Side-chain variants of a minibinder against a PIN domain-containing protein

The binder covers a surface of the target, a PIN domain-containing protein, that runs from a helix bearing tryptophan and alanines, across a sheet with an exposed strand edge, to another helix. Much of it is nonpolar, with charged residues around the rim.

Target sequence: MTLILDSEGLAKAVLRDRELTAWLAAARAEDERVVTSAATLVEVIHPRINRPSLDWVLSRVVVEAVTSEVARQAGILLERAGRHGHKYAIDAMLAATALAATGPTTILTSDPEDLAVLCGQSVTIIKV

Starting sequence of the 63-residue minibinder: MTKEERTELIEEPIKKLEKKGFAHTLTFIAVESNLENAKETDWKEMRSTYFDQAMDYVRELEQ

Predicted structure:
């Protein structure tokens, strides 16, 4: 399975949350990919972030670019969900990134409802 | 959730998987996370979703 971290999942990984650390360790041991969106990274970075911990996490997580194709798909997801505005844009780009990945994908999030609306049933969503 | 439901639906499946040596695998962590979420949520619809996801992962491990 490919793991997808949203902003809450990525932030928890930077904070060395025990559950997220267990997910990352198991993924590394099994050579499974851990992915996030470049847009998600922008949302997570702030002046007080622990930079060494962020660097550690990013050495273990693939940061996918938000291409024009991903952005277009994110716009379609927002339209289908009846959502608009900047509040949902980061989630939509992550959902589009997850839907573009090969094989089974799982999003780790603290707020599964918004992503479930965007992804539908093709992506597994686990609250962390 | 009743004590019997927790034992039957959560604790026993986890113990069975641990005895089979699945502990610390990605799919086992997915089972644990979903069953814990099903136990802790106040939302009936989300509880059902988490339980169904956990059972899908259990079936994957037991194939």
């Amino acid at each position: 399975m490919t793991l997808i971290l949203d902003s809450e999942g990525l932030a928890k990984a930077v904070l060395r949350d025990r559950e997220l650390t267990a997910w990352l360790a198991a993924a590394r041991a099994e050579d499974e990919r851990v992915v996030t969106s470049a847009a998600t990274l922008v949302e997570v970075i702030h002046p007080r972030i622990n930079r060494p911990s962020l660097d550690w996490v990013l050495s273990r997580v693939v940061v996918e670019a938000v291409t024009s194709e991903v952005a277009r798909q994110a716009g379609i997801l927002l339209e289908r969900a009846g959502r608009h505005g900047h509040k949902y844009a980061i989630d939509a780009m992550l959902a589009a990134t997850a839907l573009a990945a090969t094989g089974p994908t799982t999003i780790l999030t603290s707020d599964p409802e918004d992503l479930a609306v965007l992804c539908g049933q093709s992506v597994t969503i686990i609250k962390v | 959730m009743t004590k019997e439901e927790r034992t039957e639906l959560i604790e026993e499946p986890i113990k069975k998987l641990e005895k089979k040596g699945f502990a610390h695998t990605l799919t086992f962590i997915a089972v644990e996370s979903n069953l814990e979420n099903a136990k802790e949520t106040d939302w009936k619809e989300m509880r059902s979703t988490y339980f169904d996801q956990a059972m899908d992962y259990v079936r994957e491990l037991e194939q």

At the start, binder helix 2 lays Leu26, Ile29 and Ala30 against target Trp23, while Asn34 and Asn37 meet the target's last strand at Ile126 and Lys127. Binder helix 3 contributes Met46, Gln53 and Tyr57. Each trial is compared with the parent sequence, meaning the best design so far. All structures and outcomes here are computed predictions, and none has been confirmed by experiment.

Trial 1 puts leucine in place of Asn34 and glutamine in place of Asn37, for a predicted gain. Leu34 keeps the contact with target Ile126 and adds Thr124. Gln37 retains the hydrogen bond to the backbone of target Lys127 and reaches that of Ile125. Elsewhere, binder Ser33 and Gln53 lose their hydrogen bonds to target Glu19 and Ile125. Fuller coverage of the strand may outweigh those losses, though neither mutation can be credited alone. Both enter the parent sequence.

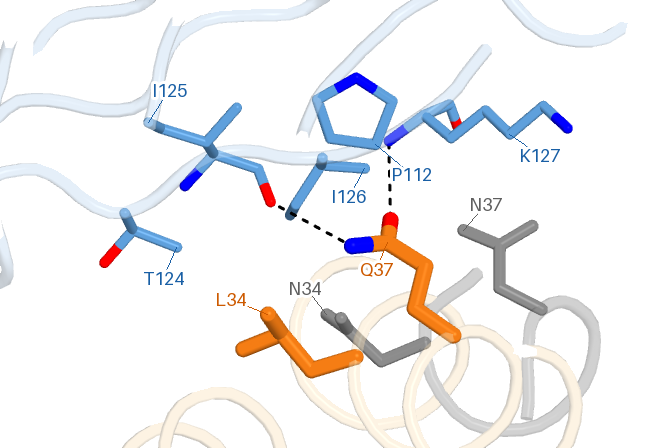
Leucine in place of Asn34 and glutamine in place of Asn37 beside target Thr124 to Lys127, with old side chains gray, new ones orange and target residues blue. Each close-up shows one of several predicted models, with close polar atoms joined by dashes; the discussion ignores those that don't recur across predictions.

Trial 2, with aspartate in place of Leu34 and arginine in place of Tyr57, brings a large predicted loss. In the parent sequence these positions cover target Met1, Thr124 and Ile126, but the variant cannot be placed reliably. Burying charges on this largely nonpolar patch is a plausible cost.

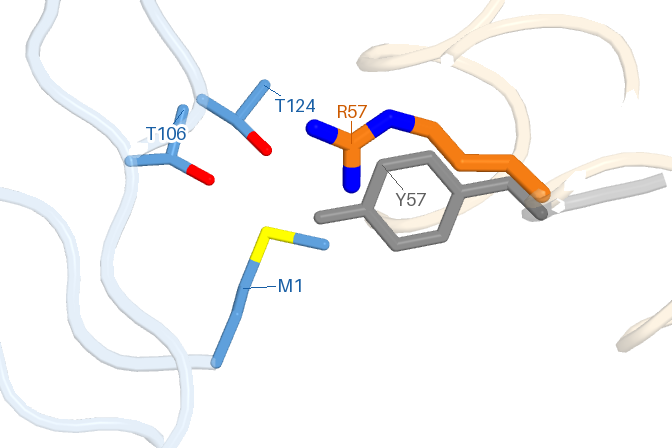
Arginine in place of Tyr57, laid onto the parent pose near target Met1, Thr106 and Thr124.

In trial 3, phenylalanine in place of Tyr57 is predicted to be advantageous. The ring stays against target Met1 and now rests on Thr124, to which the tyrosine was hydrogen bonded. Binder Gln53 also regains contact with that threonine. The site appears to value the ring more than the hydroxyl, and Phe57 is carried forward.

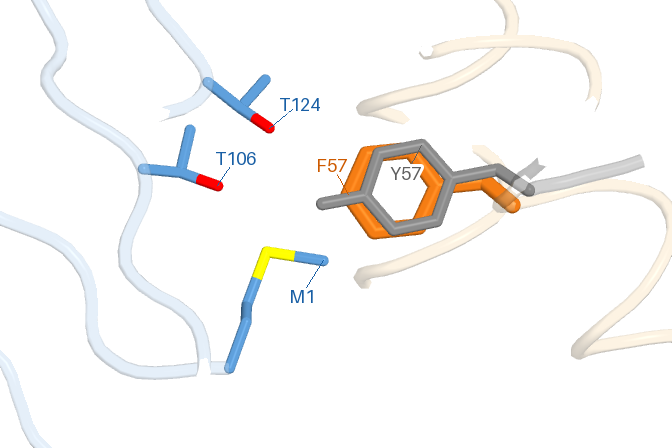
Phenylalanine in place of Tyr57, with target Met1, Thr106 and Thr124.

Trial 4 combines valine in place of Leu26 with leucine in place of Ala30, and the result is a predicted loss. The shorter valine gives up target Met1, Leu3, Trp23 and Glu32. Leu30 reaches beyond alanine's partner, target Trp23, to Met1, Thr106 and Ile126. Extra bulk at position 30 may fail to replace the lost packing, or may itself crowd the interface.

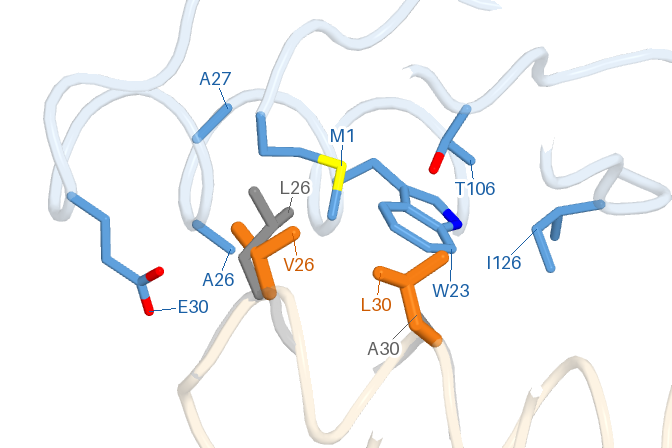
Valine in place of Leu26 and leucine in place of Ala30, around target Met1, Trp23, Ala26 and Ile126.

Tryptophan in place of Ala30 and asparagine in place of Gln53, in trial 5, are predicted to be severely damaging. Trp30 spreads from target Trp23 to Met1, Thr124 and Ile126 and hydrogen bonds to Thr106. However, Asn53 only grazes target Thr124, and binder Leu26, Met46 and Thr49 lose target Leu3, Ala116 and Gln121, respectively. The large ring may prop the surfaces apart, gaining local contacts at the expense of others.

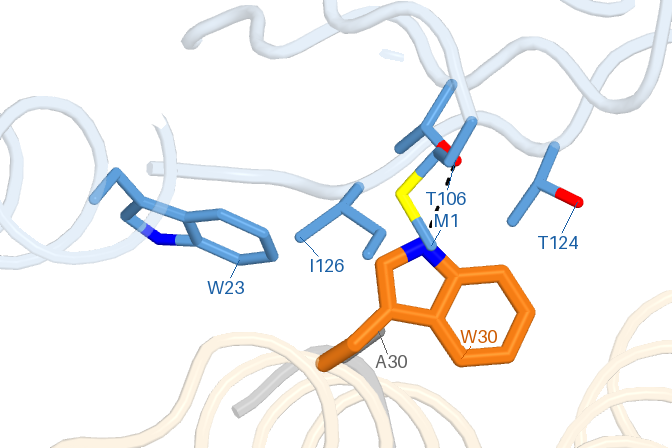
Tryptophan in place of Ala30 among target Met1, Trp23, Thr106, Thr124 and Ile126.

Trial 6 sets methionine in place of Leu26 and valine in place of Ser33, giving a large predicted loss. Both keep their predecessors' target partners, including Ile126 for position 33, so the contacts do not explain the result. Methionine's flexibility or valine's poor fit in helices could contribute.

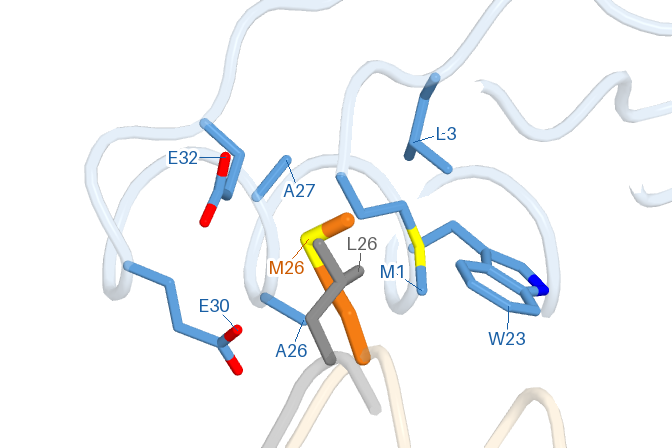
Methionine in place of Leu26, with target Met1, Leu3, Trp23 and Ala27.

In trial 7, tryptophan in place of Thr27 and leucine in place of Tyr50 are predicted to be highly damaging. Binder Thr27 only brushes target Met1, as Tyr50 does Pro112 and Ile125, yet no dependable binding arrangement emerges for the variant. Tryptophan may lack room, or Tyr50 may help hold the binder's helices together.

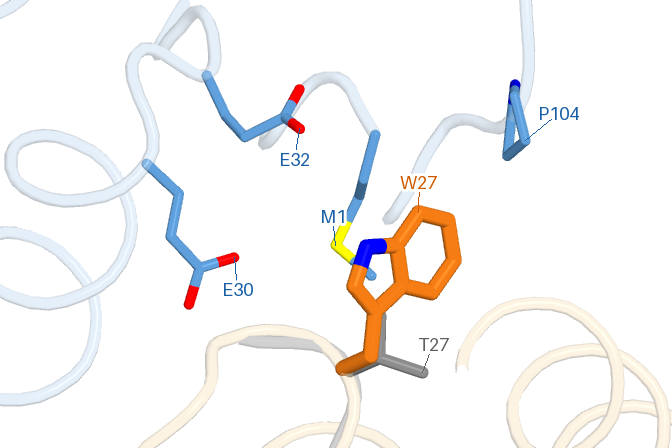
Tryptophan in place of Thr27 near target Met1, Glu30, Glu32 and Pro104.

Trial 8 introduces valine in place of Thr27 and proline in place of Ile29, with a large predicted loss. Ile29 ordinarily leans on target Trp23, while the variant's position is uncertain. Proline lacks the backbone hydrogen that a helix needs, so distortion of binder helix 2 is a likely cause, although the pair does not isolate it.

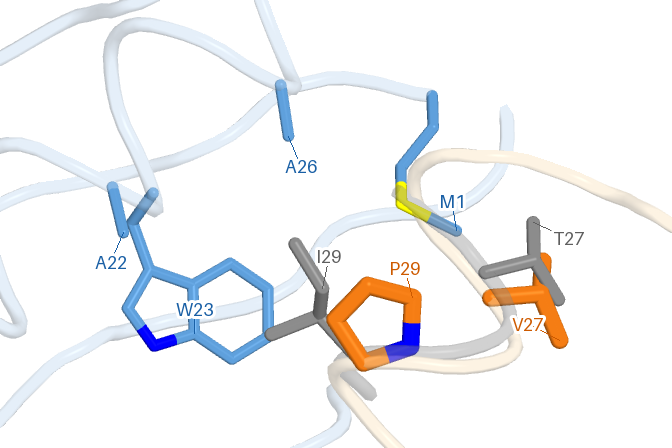
Valine in place of Thr27 and proline in place of Ile29, beside target Met1, Ala22, Trp23 and Ala26.

Tyrosine in place of Ile29, in trial 9, is predicted to be tolerated, with essentially no change. The ring keeps target Trp23 and adds Ala22 and Ala26. This position seems to have room for a larger side chain without rewarding it, and the parent sequence keeps isoleucine.

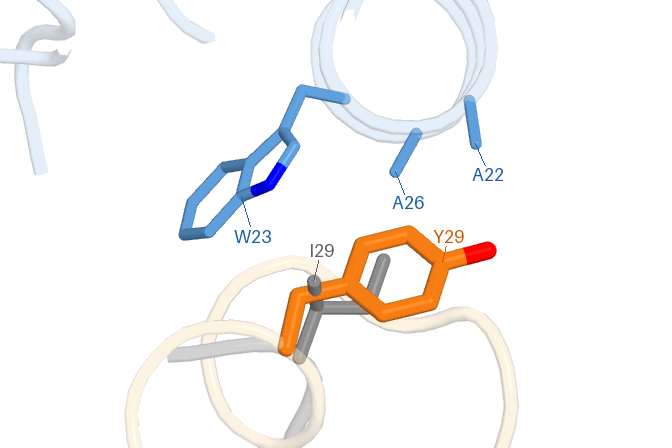
Tyrosine in place of Ile29, with target Ala22, Trp23 and Ala26.

Trial 10 puts glycine in place of His24 and yields a predicted gain. In this binder loop, histidine skims target Ala26 and Glu30, and glycine skims only Ala26. Such faint contacts explain little, but glycine may ease the turn into helix 2. Gly24 joins the parent sequence.

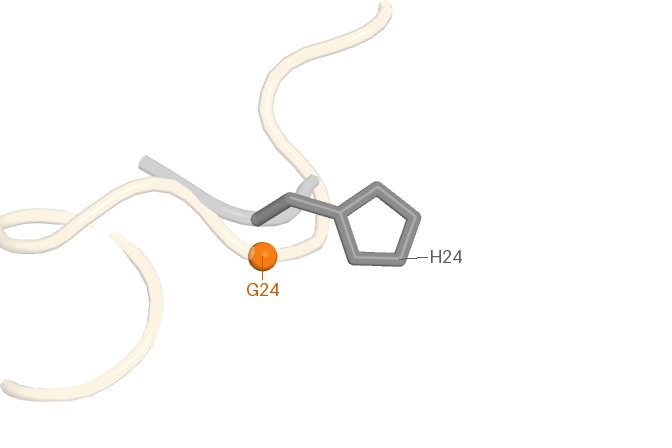
Glycine in place of His24, with no target residue close enough to be drawn.

In trial 11, asparagine in place of Gln37 is predicted to be neutral. The shorter amide loses target Ile126 and the bond to the Ile125 backbone but still bonds to the backbone of Lys127. Glutamine's extra reach thus appears dispensable, hinting that Leu34 matters more in trial 1. The parent sequence retains Gln37.

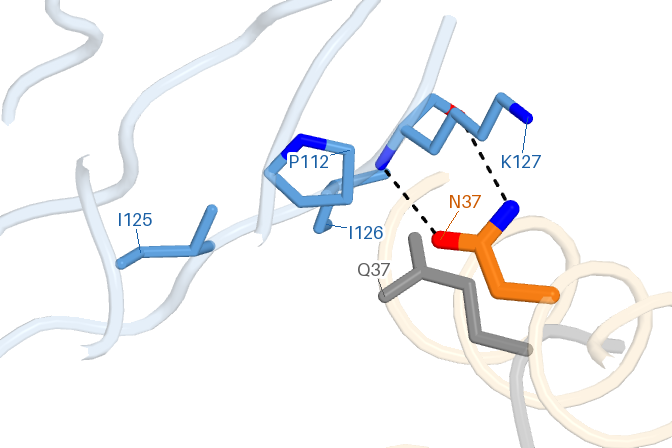
Asparagine in place of Gln37 beside target Pro112, Ile125, Ile126 and Lys127.

Trial 12 has lysine in place of both Leu26 and Met46, and the predicted loss is large. In the parent sequence, Leu26 sits among target Met1, Leu3, Trp23, Ala26 and Ala27, and Met46 touches target Ala116. The variant has no convincing placement, probably because a charge pays dearly for leaving water to enter either nonpolar site.

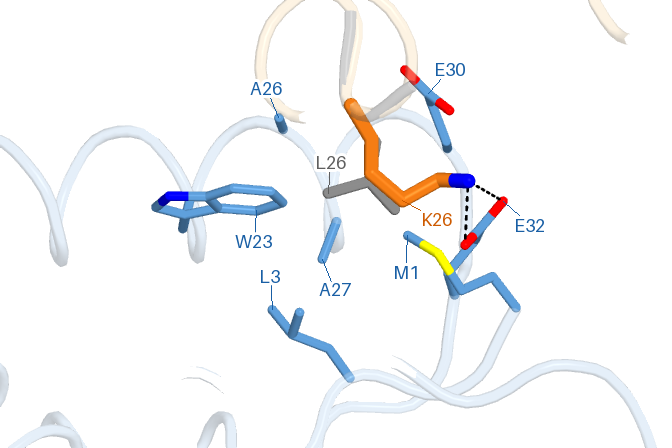
Lysine in place of Leu26, with target Met1, Leu3, Trp23, Glu30 and Glu32.

Lysine in place of Pro13 and asparagine in place of Trp43 give a predicted gain in trial 13. Position 13, in binder helix 1, has no lasting target contact with either residue. In a binder loop, Trp43 lies against target Glu113, which Asn43 hardly reaches. The contacts offer no explanation, but removing proline may steady the helix, and asparagine may suit an exposed loop. Both mutations are kept.

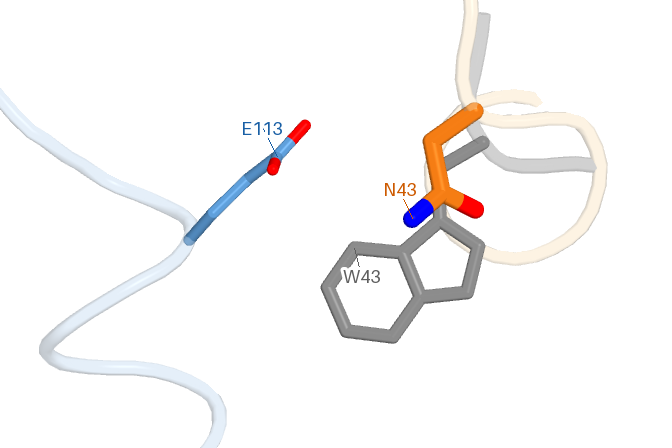
Asparagine in place of Trp43 near target Glu113.

Trial 14, with leucine in place of Ile29 and methionine in place of Gln37, is predicted to be tolerated without benefit. Leu29 still meets target Trp23. Met37 forfeits the backbone hydrogen bonds but lies along target Ile126 and Lys127 and adds Pro112, so nonpolar packing may compensate. Neither mutation is carried forward.

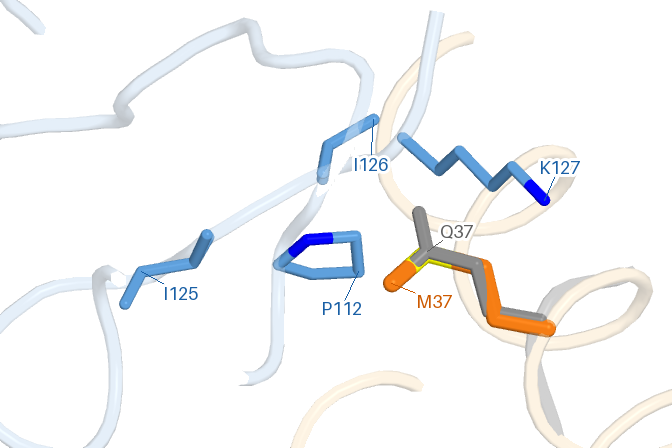
Methionine in place of Gln37, with target Pro112, Ile125, Ile126 and Lys127.

In trial 15, asparagine in place of Gln37 and lysine in place of Gln53 are predicted to be advantageous. Asn37 again confines itself to target Lys127. Lys53 keeps the contact with target Thr124 and adds a hydrogen bond to the backbone of Gln121. Binder Asn43 now bonds to target Glu113, and binder Met46 reaches target Pro112. Since Asn37 alone is neutral in an earlier parent sequence, lysine is the likelier source of the gain. Both are adopted.

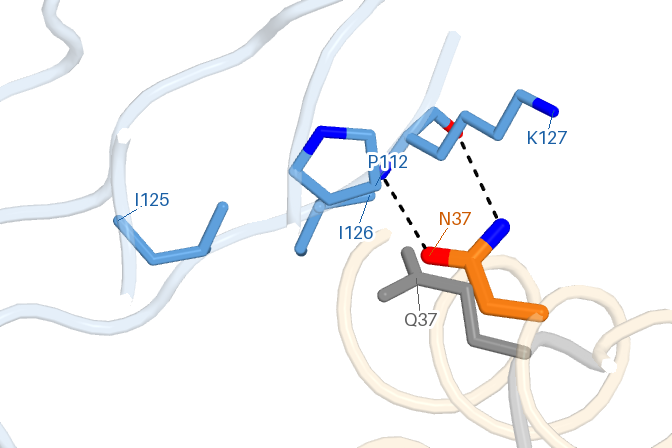
Asparagine in place of Gln37 near target Pro112 and Ile125 to Lys127.

Trial 16 pairs phenylalanine in place of Leu26 with aspartate in place of Asn37, for a large predicted loss. The modelled complex is too uncertain to show new contacts. Phenylalanine may overfill leucine's pocket beside target Trp23, and aspartate, unlike asparagine, cannot donate a side-chain hydrogen bond to the target backbone at Lys127. Either could be responsible.

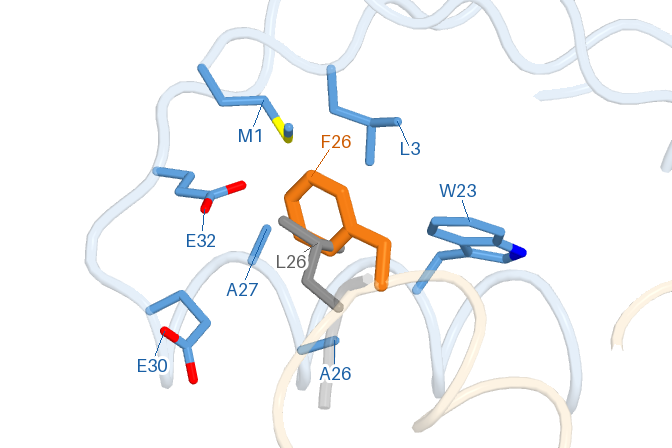
Phenylalanine in place of Leu26 among target Met1, Leu3, Trp23, Ala26 and Ala27.

Isoleucine in place of Asn37, in trial 17, is predicted to be severely damaging. It removes the amide that bonds to target Lys127, and the binder no longer has a well-defined position. Because methionine is tolerated here in trial 14, the missing bond is probably not the whole reason. Isoleucine branches close to the backbone and may fit poorly against the strand.

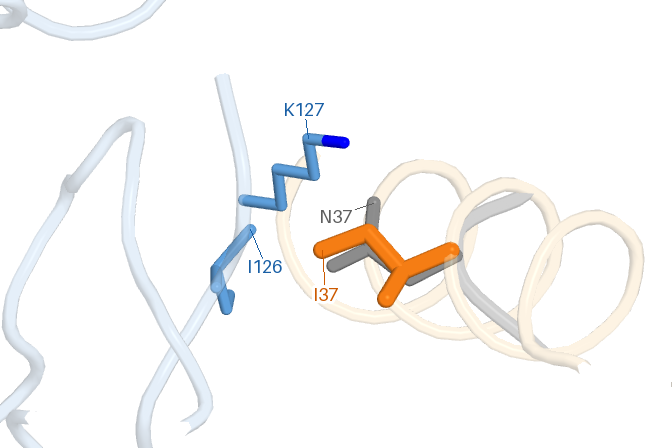
Isoleucine in place of Asn37, laid onto the parent pose beside target Ile126 and Lys127.

The best design is that of trial 15, a large predicted gain over the start. It differs by Lys13, Gly24, Leu34, Asn43, Lys53 and Phe57, and its interface is modelled with confidence.

Its sequence: MTKEERTELIEEKIKKLEKKGFAGTLTFIAVESLLENAKETDNKEMRSTYFDKAMDFVRELEQ

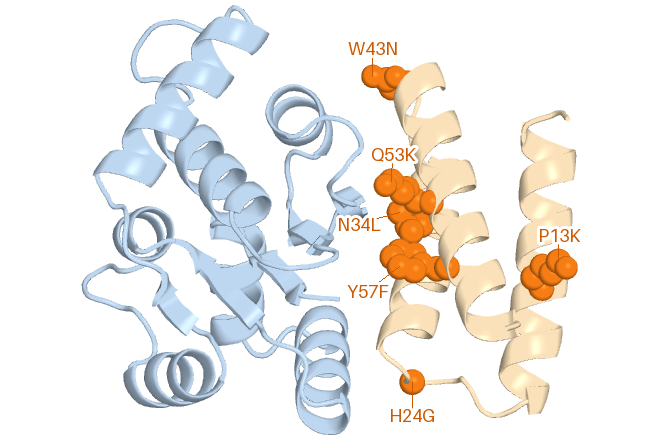
The whole final complex, with the target pale blue, the binder pale orange and side chains that differ from the start as orange spheres.

Against this target, the predictions favor a nonpolar center of carefully matched size. Binder Leu26 fills the pocket around target Met1, Leu3 and Trp23, and a small Ala30 lies against that tryptophan, while binder position 29 accepts isoleucine, leucine or tyrosine. Binder Leu34 and Phe57 cover target Ile126, Thr124 and Met1, and binder Met46 rests near target Pro112 and Ala116.

At the rim, they favor side chains that can bond to the target's backbone: lysine at binder position 53 and an amide at 37, where flexible methionine also appears acceptable. Glycine is preferred in the loop at 24, as is the pairing of Lys13 with Asn43. The predictions disfavor isoleucine at 37. On the less direct evidence of paired mutations, they also disfavor replacing Leu26, adding bulk at 27 or 30, putting proline in helix 2, and bringing charge onto the nonpolar center.